# Stepwise edits to a minibinder against GreA

The target was transcription elongation factor GreA from Erysipelotrichaceae bacterium.

Target sequence: MENNKFALTEQGYKIYKDELQHLITEVRPQVLEDIATARAFGDLSENADYDAARNKQSEVESRIAQLEHILNNCFIEELATTADVVSLGNFVQLLRVEDQVKVTYRILGSAEARPLENIISNKSPLALAILGKKVGDVATVRAPKPYNVEILHISTEEIR

Starting binder sequence: SDAFMETLIELLDEEQMKAARMAQKAIEKNMNEKSAKKILEALKNGDKEAAFKVLKDLVKDLPNGIDVDIFLEMLVQALIDEYKKEHQ

Here is the predicted structure of the unmutated complex.
Amino acid sequence: MENNKFALTEQGYKIYKDELQHLITEVRPQVLEDIATARAFGDLSENADYDAARNKQSEVESRIAQLEHILNNCFIEELATTADVVSLGNFVQLLRVEDQVKVTYRILGSAEARPLENIISNKSPLALAILGKKVGDVATVRAPKPYNVEILHISTEEIR
Amino acid sequence: SDAFMETLIELLDEEQMKAARMAQKAIEKNMNEKSAKKILEALKNGDKEAAFKVLKDLVKDLPNGIDVDIFLEMLVQALIDEYKKEHQ
């Protein structure tokens, strides 16, 4: 699964598409209006408001281009219907080996990640360490302080 | 703080972490005595939404295409937890 294409869930695709639409229909027009307003107040070469509006424009256009690239180069990955190995959509209970703390996460796409609800992106360091592993496997999480997790349980349903 | 940011690295992907760093810098740059008081009052009351709103305003000049909401929600939760720890 190391392609240049972006793996998205159906909901992740919708989230990105809605963001793109919002940027095009609401944000971009507002930035263009801000630029026009800043132009009305004099020498453009030394106008801080004009410079700020142009910087915002550049950032908005960059995000639009990024989203267009993602949406044009993606495929829809189905959520796992089995729990044999850690896969997209699974709930996974982990044991942090060093301090014996148990924690459960669900692995979804980046657009769907909500870390406070224990939903992590499939591209996060924690998810990358455990994807493809089986119950009983120990994986090393590549963080500034590397640590080990043991996979205690894999489920297609919420574990608690 | 730098300790908080280190706890995020394992849970966030690269784009989320980039957004978090940008938001952290904007908060540090734009924080003032008035905003700090509003945030402290929100933390005292456990009012996550009030704290989030103040922090969101401090980063409003970041591009709209950069989604900082995940970072801000995690930051608010961390601040509430720290406040409770210090005040029992």
């Amino acid at each position: 699964m190391e392609n240049n294409k972006f793996a998205l869930t159906e909901q992740g695709y919708k989230i990105y598409k809605d963001e793109l639409q919002h940027l095009i229909t609401e944000v971009r027009p507002q930035v263009l209006e801000d630029i026009a307003t800043a132009r009305a107040f004099g020498d453009l070469s030394e106008n801080a408001d004009y410079d700020a509006a142009r910087n915002k424009q550049s950032e908005v256009e960059s995000r639009i281009a990024q989203l267009e690239h993602i949406l044009n180069n993606c495929f829809i990955e189905e959520l796992a219907t089995t729990a044999d190995v850690v896969s997209l959509g699974n709930f996974v209970q982990l044991l942090r080996v060093e301090d014996q703390v148990k924690v459960t996460y669900r692995i979804l796409g980046s657009a769907e990640a909500r870390p406070l609800e224990n939903i992590i992106s499939n591209k996060s360091p924690l998810a990358l360490a455990i994807l493809g592993k089986k119950v009983g496997d120990v994986a090393t999480v590549r963080a500034p302080k590397p640590y080990n997790v043991e996979i205690l349980h894999i489920s297609t349903e919420e574990i608690r | 703080s730098d300790a908080f940011m280190e706890t995020l690295i394992e849970l966030l992907d690269e784009e989320q972490m980039k957004a978090a760093r940008m938001a952290q810098k904007a908060i540090e740059k734009n924080m003032n005595e008035k905003s700090a008081k509003k945030i402290l009052e929100a933390l005292k009351n456990g009012d996550k939404e009030a704290a989030f709103k103040v922090l969101k305003d401090l980063v409003k000049d970041l591009p709209n295409g950069i989604d900082v909401d995940i970072f801000l929600e995690m930051l608010v939760q961390a601040l509430i937890d720290e406040y409770k720890k210090e005040h029992q």

All structures and binding outcomes reported here were predicted by computation, not measured.

## Round 1: Leu12Met and Asp13Ser

Swapping binder loop residues Leu12 and Asp13 for methionine and serine lowered predicted affinity relative to the starting baseline. The variant could not be placed reliably on the target. Leu12 had made only marginal contact, whereas Asp13 had hydrogen-bonded to target Ser110 and Ser121 and rested against Lys123. Losing that carboxylate was the likelier cause.

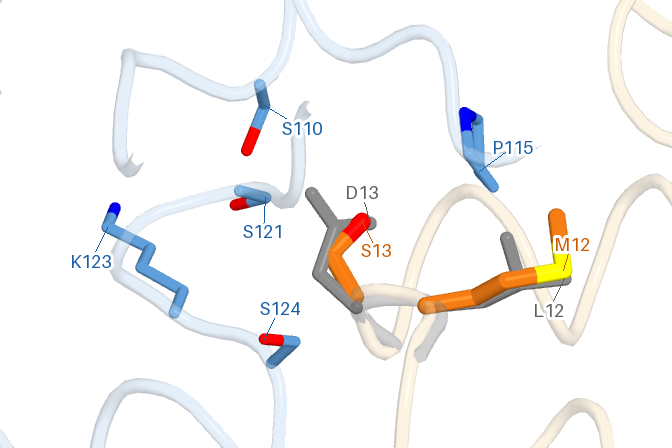
Leu12Met and Asp13Ser overlaid on the earlier pose near target Ser110, Pro115 and Ser121, with old side chains gray, new ones orange and target residues blue. The close-ups each come from a single predicted structure, whose polar contacts are dashed; a bond that most other predictions lack is treated as absent in the text.

## Round 2: Ile9Leu, Glu10Ser and Leu12Gln

These three swaps were predicted to destabilize the complex severely. In the baseline's first helix, Ile9 had contacted target Pro144, while Glu10 had hydrogen-bonded to target Tyr147 and, backbone to backbone, to Leu126. No dependable binding geometry emerged to show which change mattered.

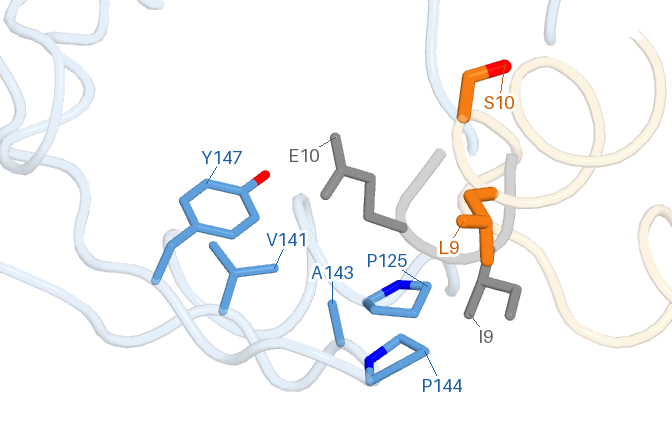
Ile9Leu and Glu10Ser overlaid on the earlier pose near target Pro144 and Tyr147.

## Round 3: Leu12Phe

Leu12Phe left predicted affinity essentially unchanged. The ring settled against target Pro115, which leucine had only grazed. The position evidently had room for an aromatic group, but the added contact brought no clear benefit, and leucine was retained.

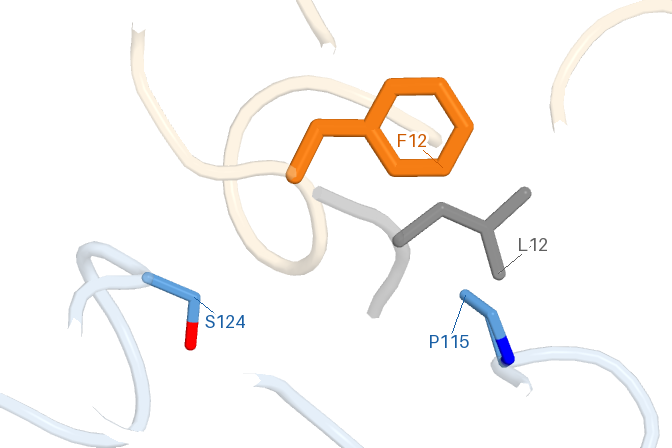
Leu12Phe beside target Pro115 and Ser124.

## Round 4: Leu11Phe, Leu12Gln and Met74Val

This combination underperformed badly in silico, and its placement was uncertain. Binder Leu11 had nestled against target Tyr105 and Ile120, and Met74, in helix 5, against target Pro115 and Leu116. A rigid ring and a shorter valine may have fitted these hydrophobic patches poorly, although polar Gln12 could also have contributed.

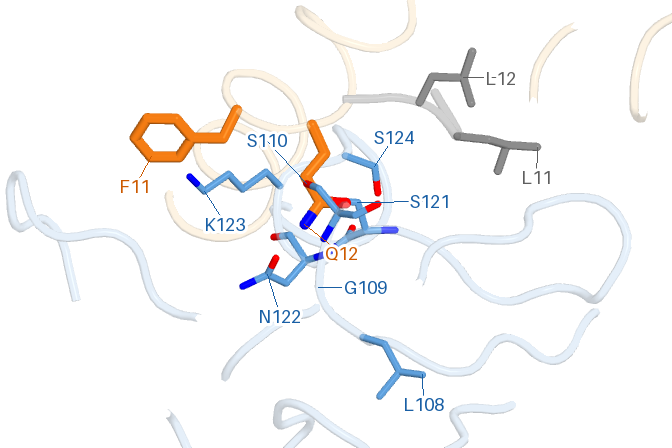
Leu11Phe and Leu12Gln overlaid on the earlier pose near target Leu108, Ser121 and Ser124.

## Round 5: Ile9Glu and Gln24Met

Together, Ile9Glu and Gln24Met were predicted to boost binding greatly, and the variant became the baseline. Glu9 preserved the contact with target Pro144, and binder Leu11 gained one with target Leu126. Position 24, in helix 2, had no persistent partner on the target before or after. Better seating of Leu11 may have helped, but the contacts did not explain so large a gain or single out either swap.

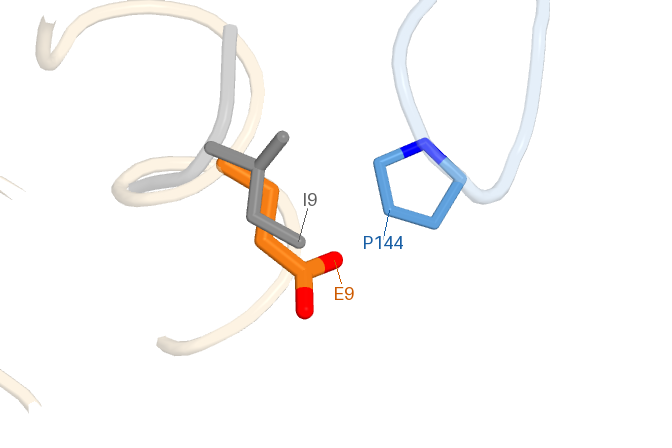
Ile9Glu beside target Pro144, with the old binder overlaid on the new pose.

## Round 6: Asp13Asn and Glu73Lys

Predicted affinity was far lower with Asp13Asn and Glu73Lys, and no reliable complex was obtained. Binder Glu73 had merely brushed target Leu116. Asparagine has nearly the shape of aspartate, so the result suggested that charge mattered beside target Ser110, Ser121 and Lys123, though the charge reversal at position 73 confounded that reading.

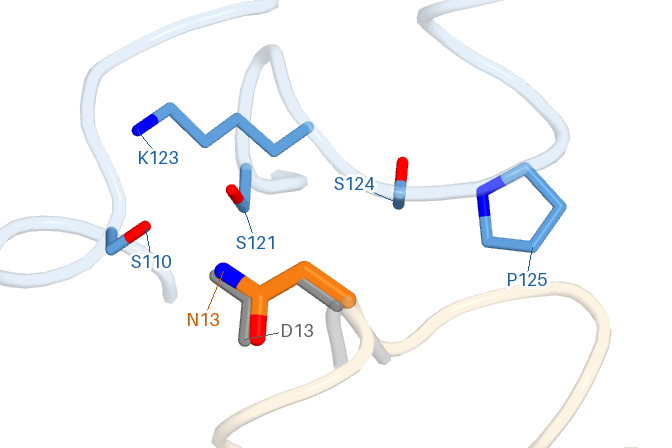
Asp13Asn overlaid on the earlier pose near target Ser110, Ser121 and Lys123.

## Round 7: Glu10Val, Leu12Tyr and Met74Tyr

The triple swap was markedly inferior by the score. Val10 kept the backbone hydrogen bond to target Leu126 but exchanged Tyr147 for a contact with Val141. Both tyrosines lay against target Pro115, and Tyr74 also met Leu116. However, binder Leu11 lost target Leu126, and binder Ile70 lost target Ala113 and Pro115. Two bulky rings around one proline may have displaced their neighbours.

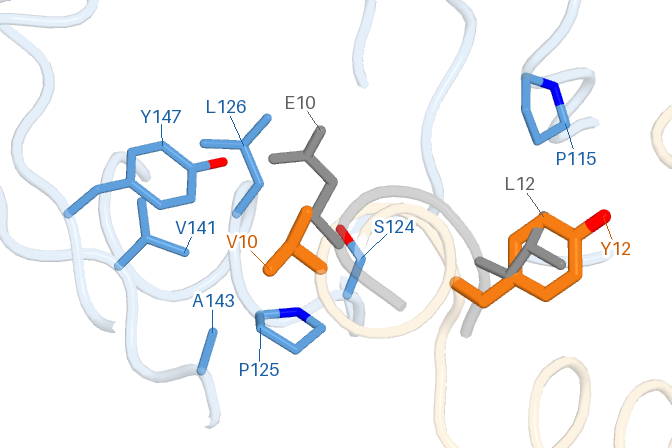
Glu10Val and Leu12Tyr near target Pro115, Val141 and Tyr147.

## Round 8: Asp67Tyr

Asp67Tyr was predicted to stabilize the complex and was carried into the baseline. In binder helix 5, the aspartate had made only glancing contact with target Arg63. Tyrosine reached target Phe6 and Ser110, probably burying surface that the short, charged side chain could not cover.

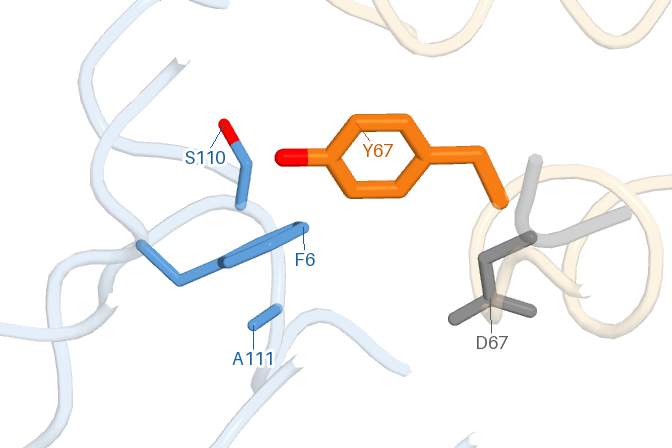
Asp67Tyr near target Phe6, Ser110 and Ala111, with the old binder overlaid on the new pose.

## Round 9: Gln16Met, Lys56Leu and Ile70Thr

These swaps were predicted to diminish binding sharply. Met16, in helix 2, contacted target Ser110 and Ala113, but lacked glutamine's hydrogen bond to the Ser110 backbone. The smaller, polar Thr70 only skimmed target Ala113 and Pro115, and Leu56 lost a faint contact with target Gln66. Binder Asp13 also lay less snugly against target Ser121. New contacts, including those of binder Leu11 and Leu12 with target Pro115, apparently did not compensate.

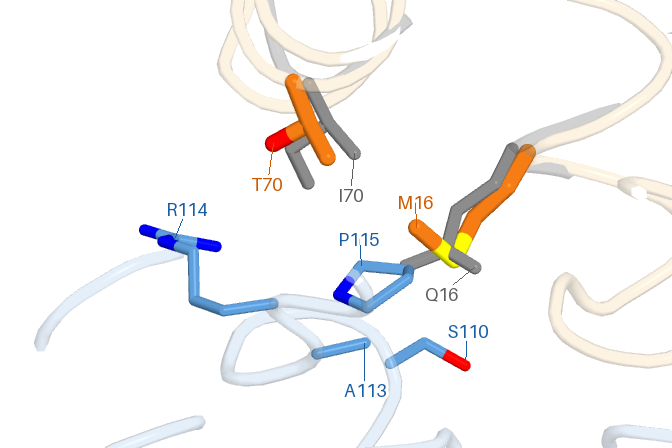
Gln16Met and Ile70Thr near target Ser110, Ala113 and Pro115, with the old binder overlaid on the new pose.

## Round 10: Asp13Glu and Glu15Thr

The pair fell far below the baseline in silico and yielded no trustworthy pose. Binder Glu15 had been only loosely associated with target Asn4. Glu13 retained the negative charge but added a methylene group, suggesting that the target's Ser110 and Ser121 also required aspartate's short reach.

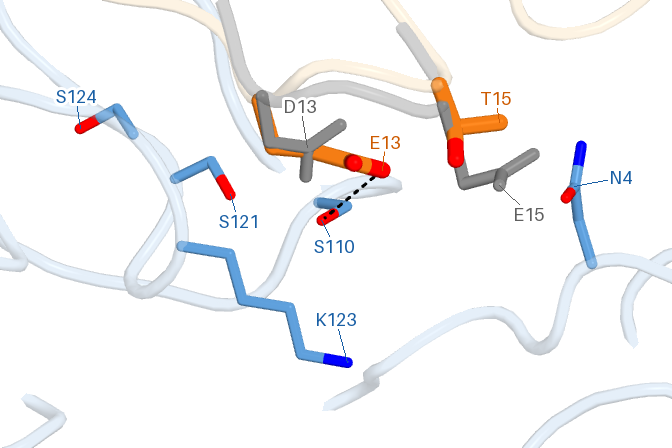
Asp13Glu and Glu15Thr near target Asn4, Ser110, Ser121 and Lys123.

## Round 11: Lys56Arg and Tyr67Trp

Lys56Arg with Tyr67Trp gave much lower predicted affinity. Arg56, in helix 4, formed a new hydrogen bond to target Ser62. Trp67 contacted target Ser110 and Ala111 but no longer Phe6, and binder Ile70 lost target Ala113. The larger indole may have shifted helix 5, although neither swap was tested alone.

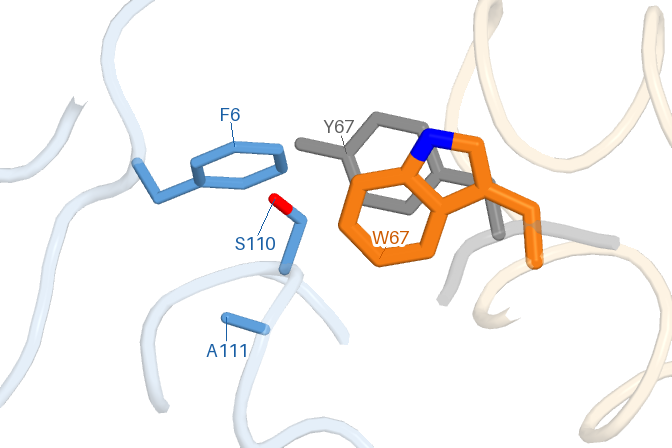
Tyr67Trp near target Phe6, Ser110 and Ala111.

## Round 12: Glu10Val, Gln16Asn and Tyr67Asn

This set was predicted to destabilize the complex substantially. Val10 kept the backbone bond to target Leu126 and still touched Tyr147, without hydrogen-bonding to it. Asn16 lost the bond to target Ser110, and Asn67 gave up the ring's contacts for a slight one with target Gln66. Binder Asp13 lost its bond to target Ser121, while binder Leu11 and Leu12 met target Pro115 as Ile70 left it. The shorter side chains seemed to loosen several anchors at once.

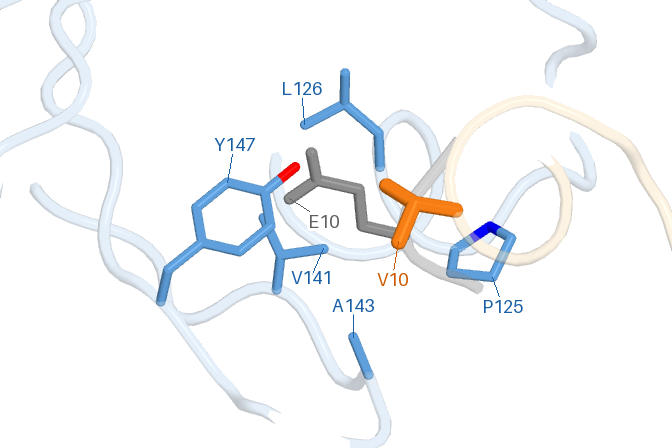
Glu10Val near target Leu126, Val141 and Tyr147.

## Round 13: Asp13Val, Tyr67His and Glu73Asp

By the score, this variant was far inferior, and its position on the target was unresolved. Val13 could not make aspartate's side-chain hydrogen bonds, and His67 offered a smaller, more polar ring to target Phe6. Both were more plausible causes than shortening binder Glu73, which had been peripheral to target Arg114 and Leu116.

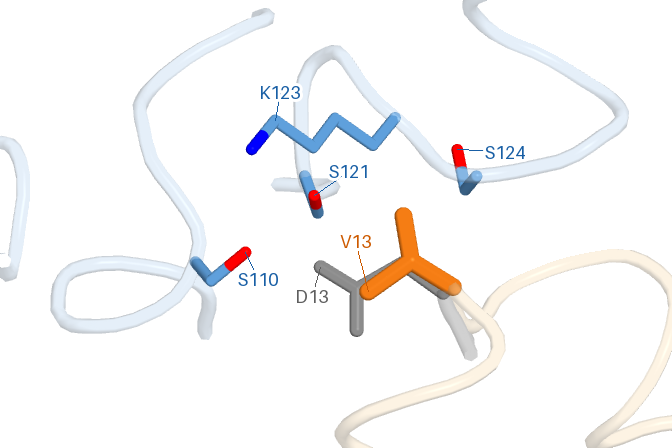
Asp13Val overlaid on the earlier pose near target Ser110, Ser121 and Lys123.

## Round 14: Gln16Asn

On its own, Gln16Asn was predicted to diminish binding strongly. The hydrogen bond to the target's Ser110 backbone survived, but other contacts shifted. Binder Leu8 and Leu11 met target Pro115, and Leu11 formed a backbone bond with target Ser121. Meanwhile, binder Glu9 lost target Pro144, and binder Ile70 lost target Ala113 and Pro115. Keeping the bond with a shorter side chain probably pulled the binder into a poorer orientation.

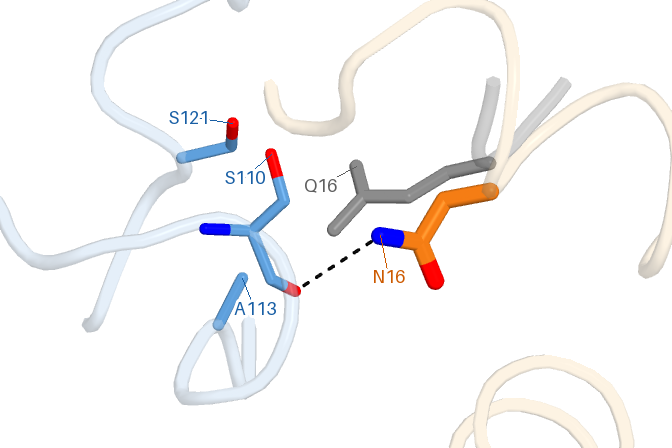
Gln16Asn near target Ser110, Ala113 and Ser121.

## Round 15: Gln16Lys, Asp69Thr and Gln77Asn

These swaps underperformed heavily in silico, leaving no credible bound arrangement. Each altered an existing contact: binder Gln16 had hydrogen-bonded to target Ser110, Asp69 had hydrogen-bonded to target Gln66, and Gln77 had leaned on target Leu116. Lysine introduced a charge and the other two replacements had less reach, but their effects could not be separated.

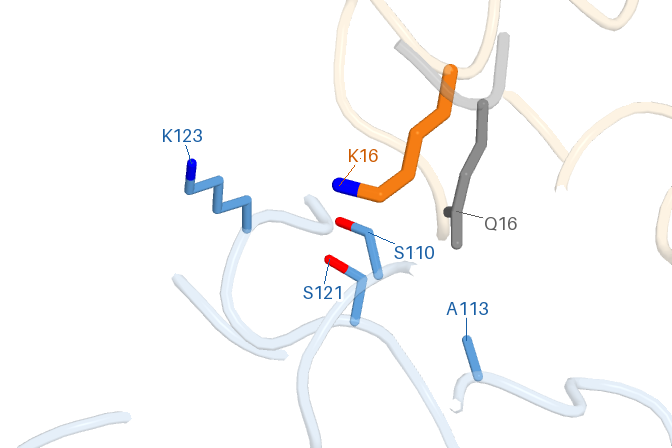
Gln16Lys overlaid on the earlier pose near target Ser110 and Lys123.

## Round 16: Met5Glu, Glu10Ala and Ile70Met

Predicted affinity was higher with these three swaps, and all entered the baseline. Position 5 remained without a consistent target contact. Ala10 kept the backbone bond to target Leu126 and the contact with Tyr147, so the side-chain hydrogen bond to Tyr147 appeared dispensable. Met70 covered target Ala113 and Pro115 as isoleucine had, and binder Asn64 gained hydrogen bonds to target Ser62 and Gln66. The flexible methionine may have let this region settle closer, but no swap was isolated.

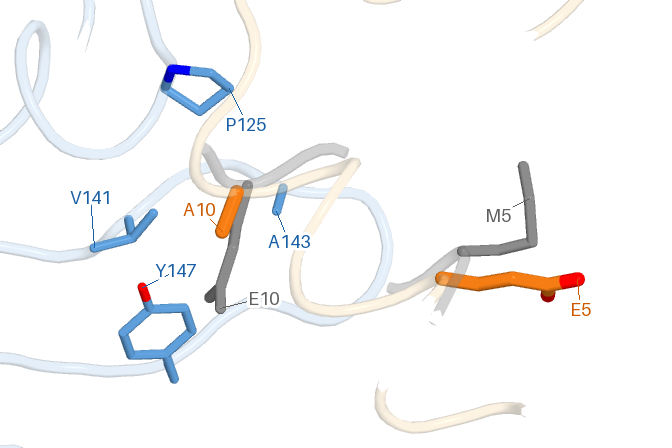
Met5Glu and Glu10Ala, shown with target Val141, Ala143 and Tyr147.

## Round 17: Leu11Lys and Asp13Gly

Leu11Lys with Asp13Gly was predicted to destabilize the complex drastically, and the variant could not be positioned with confidence. Lysine put a charge where leucine had met target Tyr105, Ile120 and Leu126, while glycine removed the side chain that had bonded to target Ser110 and Ser121. Either change could have accounted for the loss.

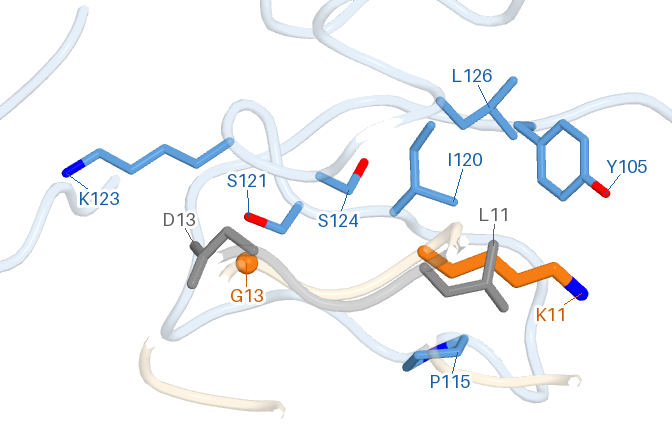
Leu11Lys and Asp13Gly near target Tyr105, Ile120, Ser121 and Leu126.

## Final design and target preferences

The best design came from round 16 and carried Met5Glu, Ile9Glu, Glu10Ala, Gln24Met, Asp67Tyr and Ile70Met. It far outperformed the starting binder in silico, and its interface was predicted with confidence.

Final binder sequence: SDAFEETLEALLDEEQMKAARMAMKAIEKNMNEKSAKKILEALKNGDKEAAFKVLKDLVKDLPNGIYVDMFLEMLVQALIDEYKKEHQ

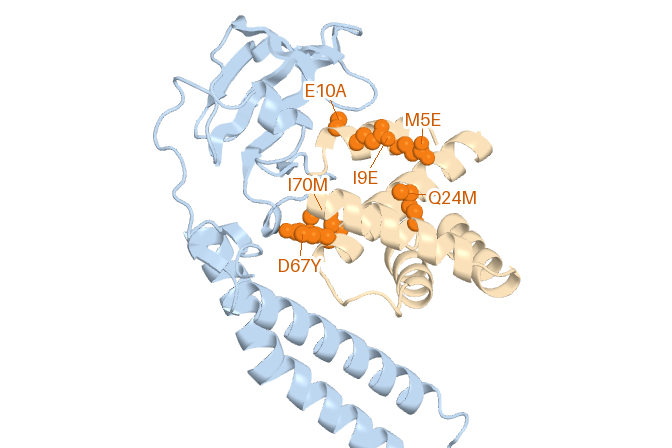
The final complex, with the target pale blue, the binder pale orange and side chains that differ from the start as orange spheres.

The predictions favored a precisely sized polar pair at target Ser110: binder Asp13, which also engaged Ser121 and Lys123, and binder Gln16. Every variant that replaced either fared worse, although only Gln16Asn was tested alone.

Around this pair, they favored moderately sized hydrophobic side chains: binder Leu11 against target Tyr105, Ile120 and Leu126, Met70 against Ala113 and Pro115, and Met74 against Pro115 and Leu116. Tyrosine suited binder position 67, beside target Ser110, although its Phe6 contact did not persist in the final model. At position 10, alanine sufficed to keep the backbone bond to target Leu126.

Further support came from binder Asn64, Ile66 and Asp69 around target Gln66, and from salt bridges linking binder Glu6 to target Lys145 and binder Lys53 to target Glu59. The predictions disfavored variants that changed the length or charge of the polar pair, put polar groups into the hydrophobic patches, or added bulk at the expense of position 70's contacts.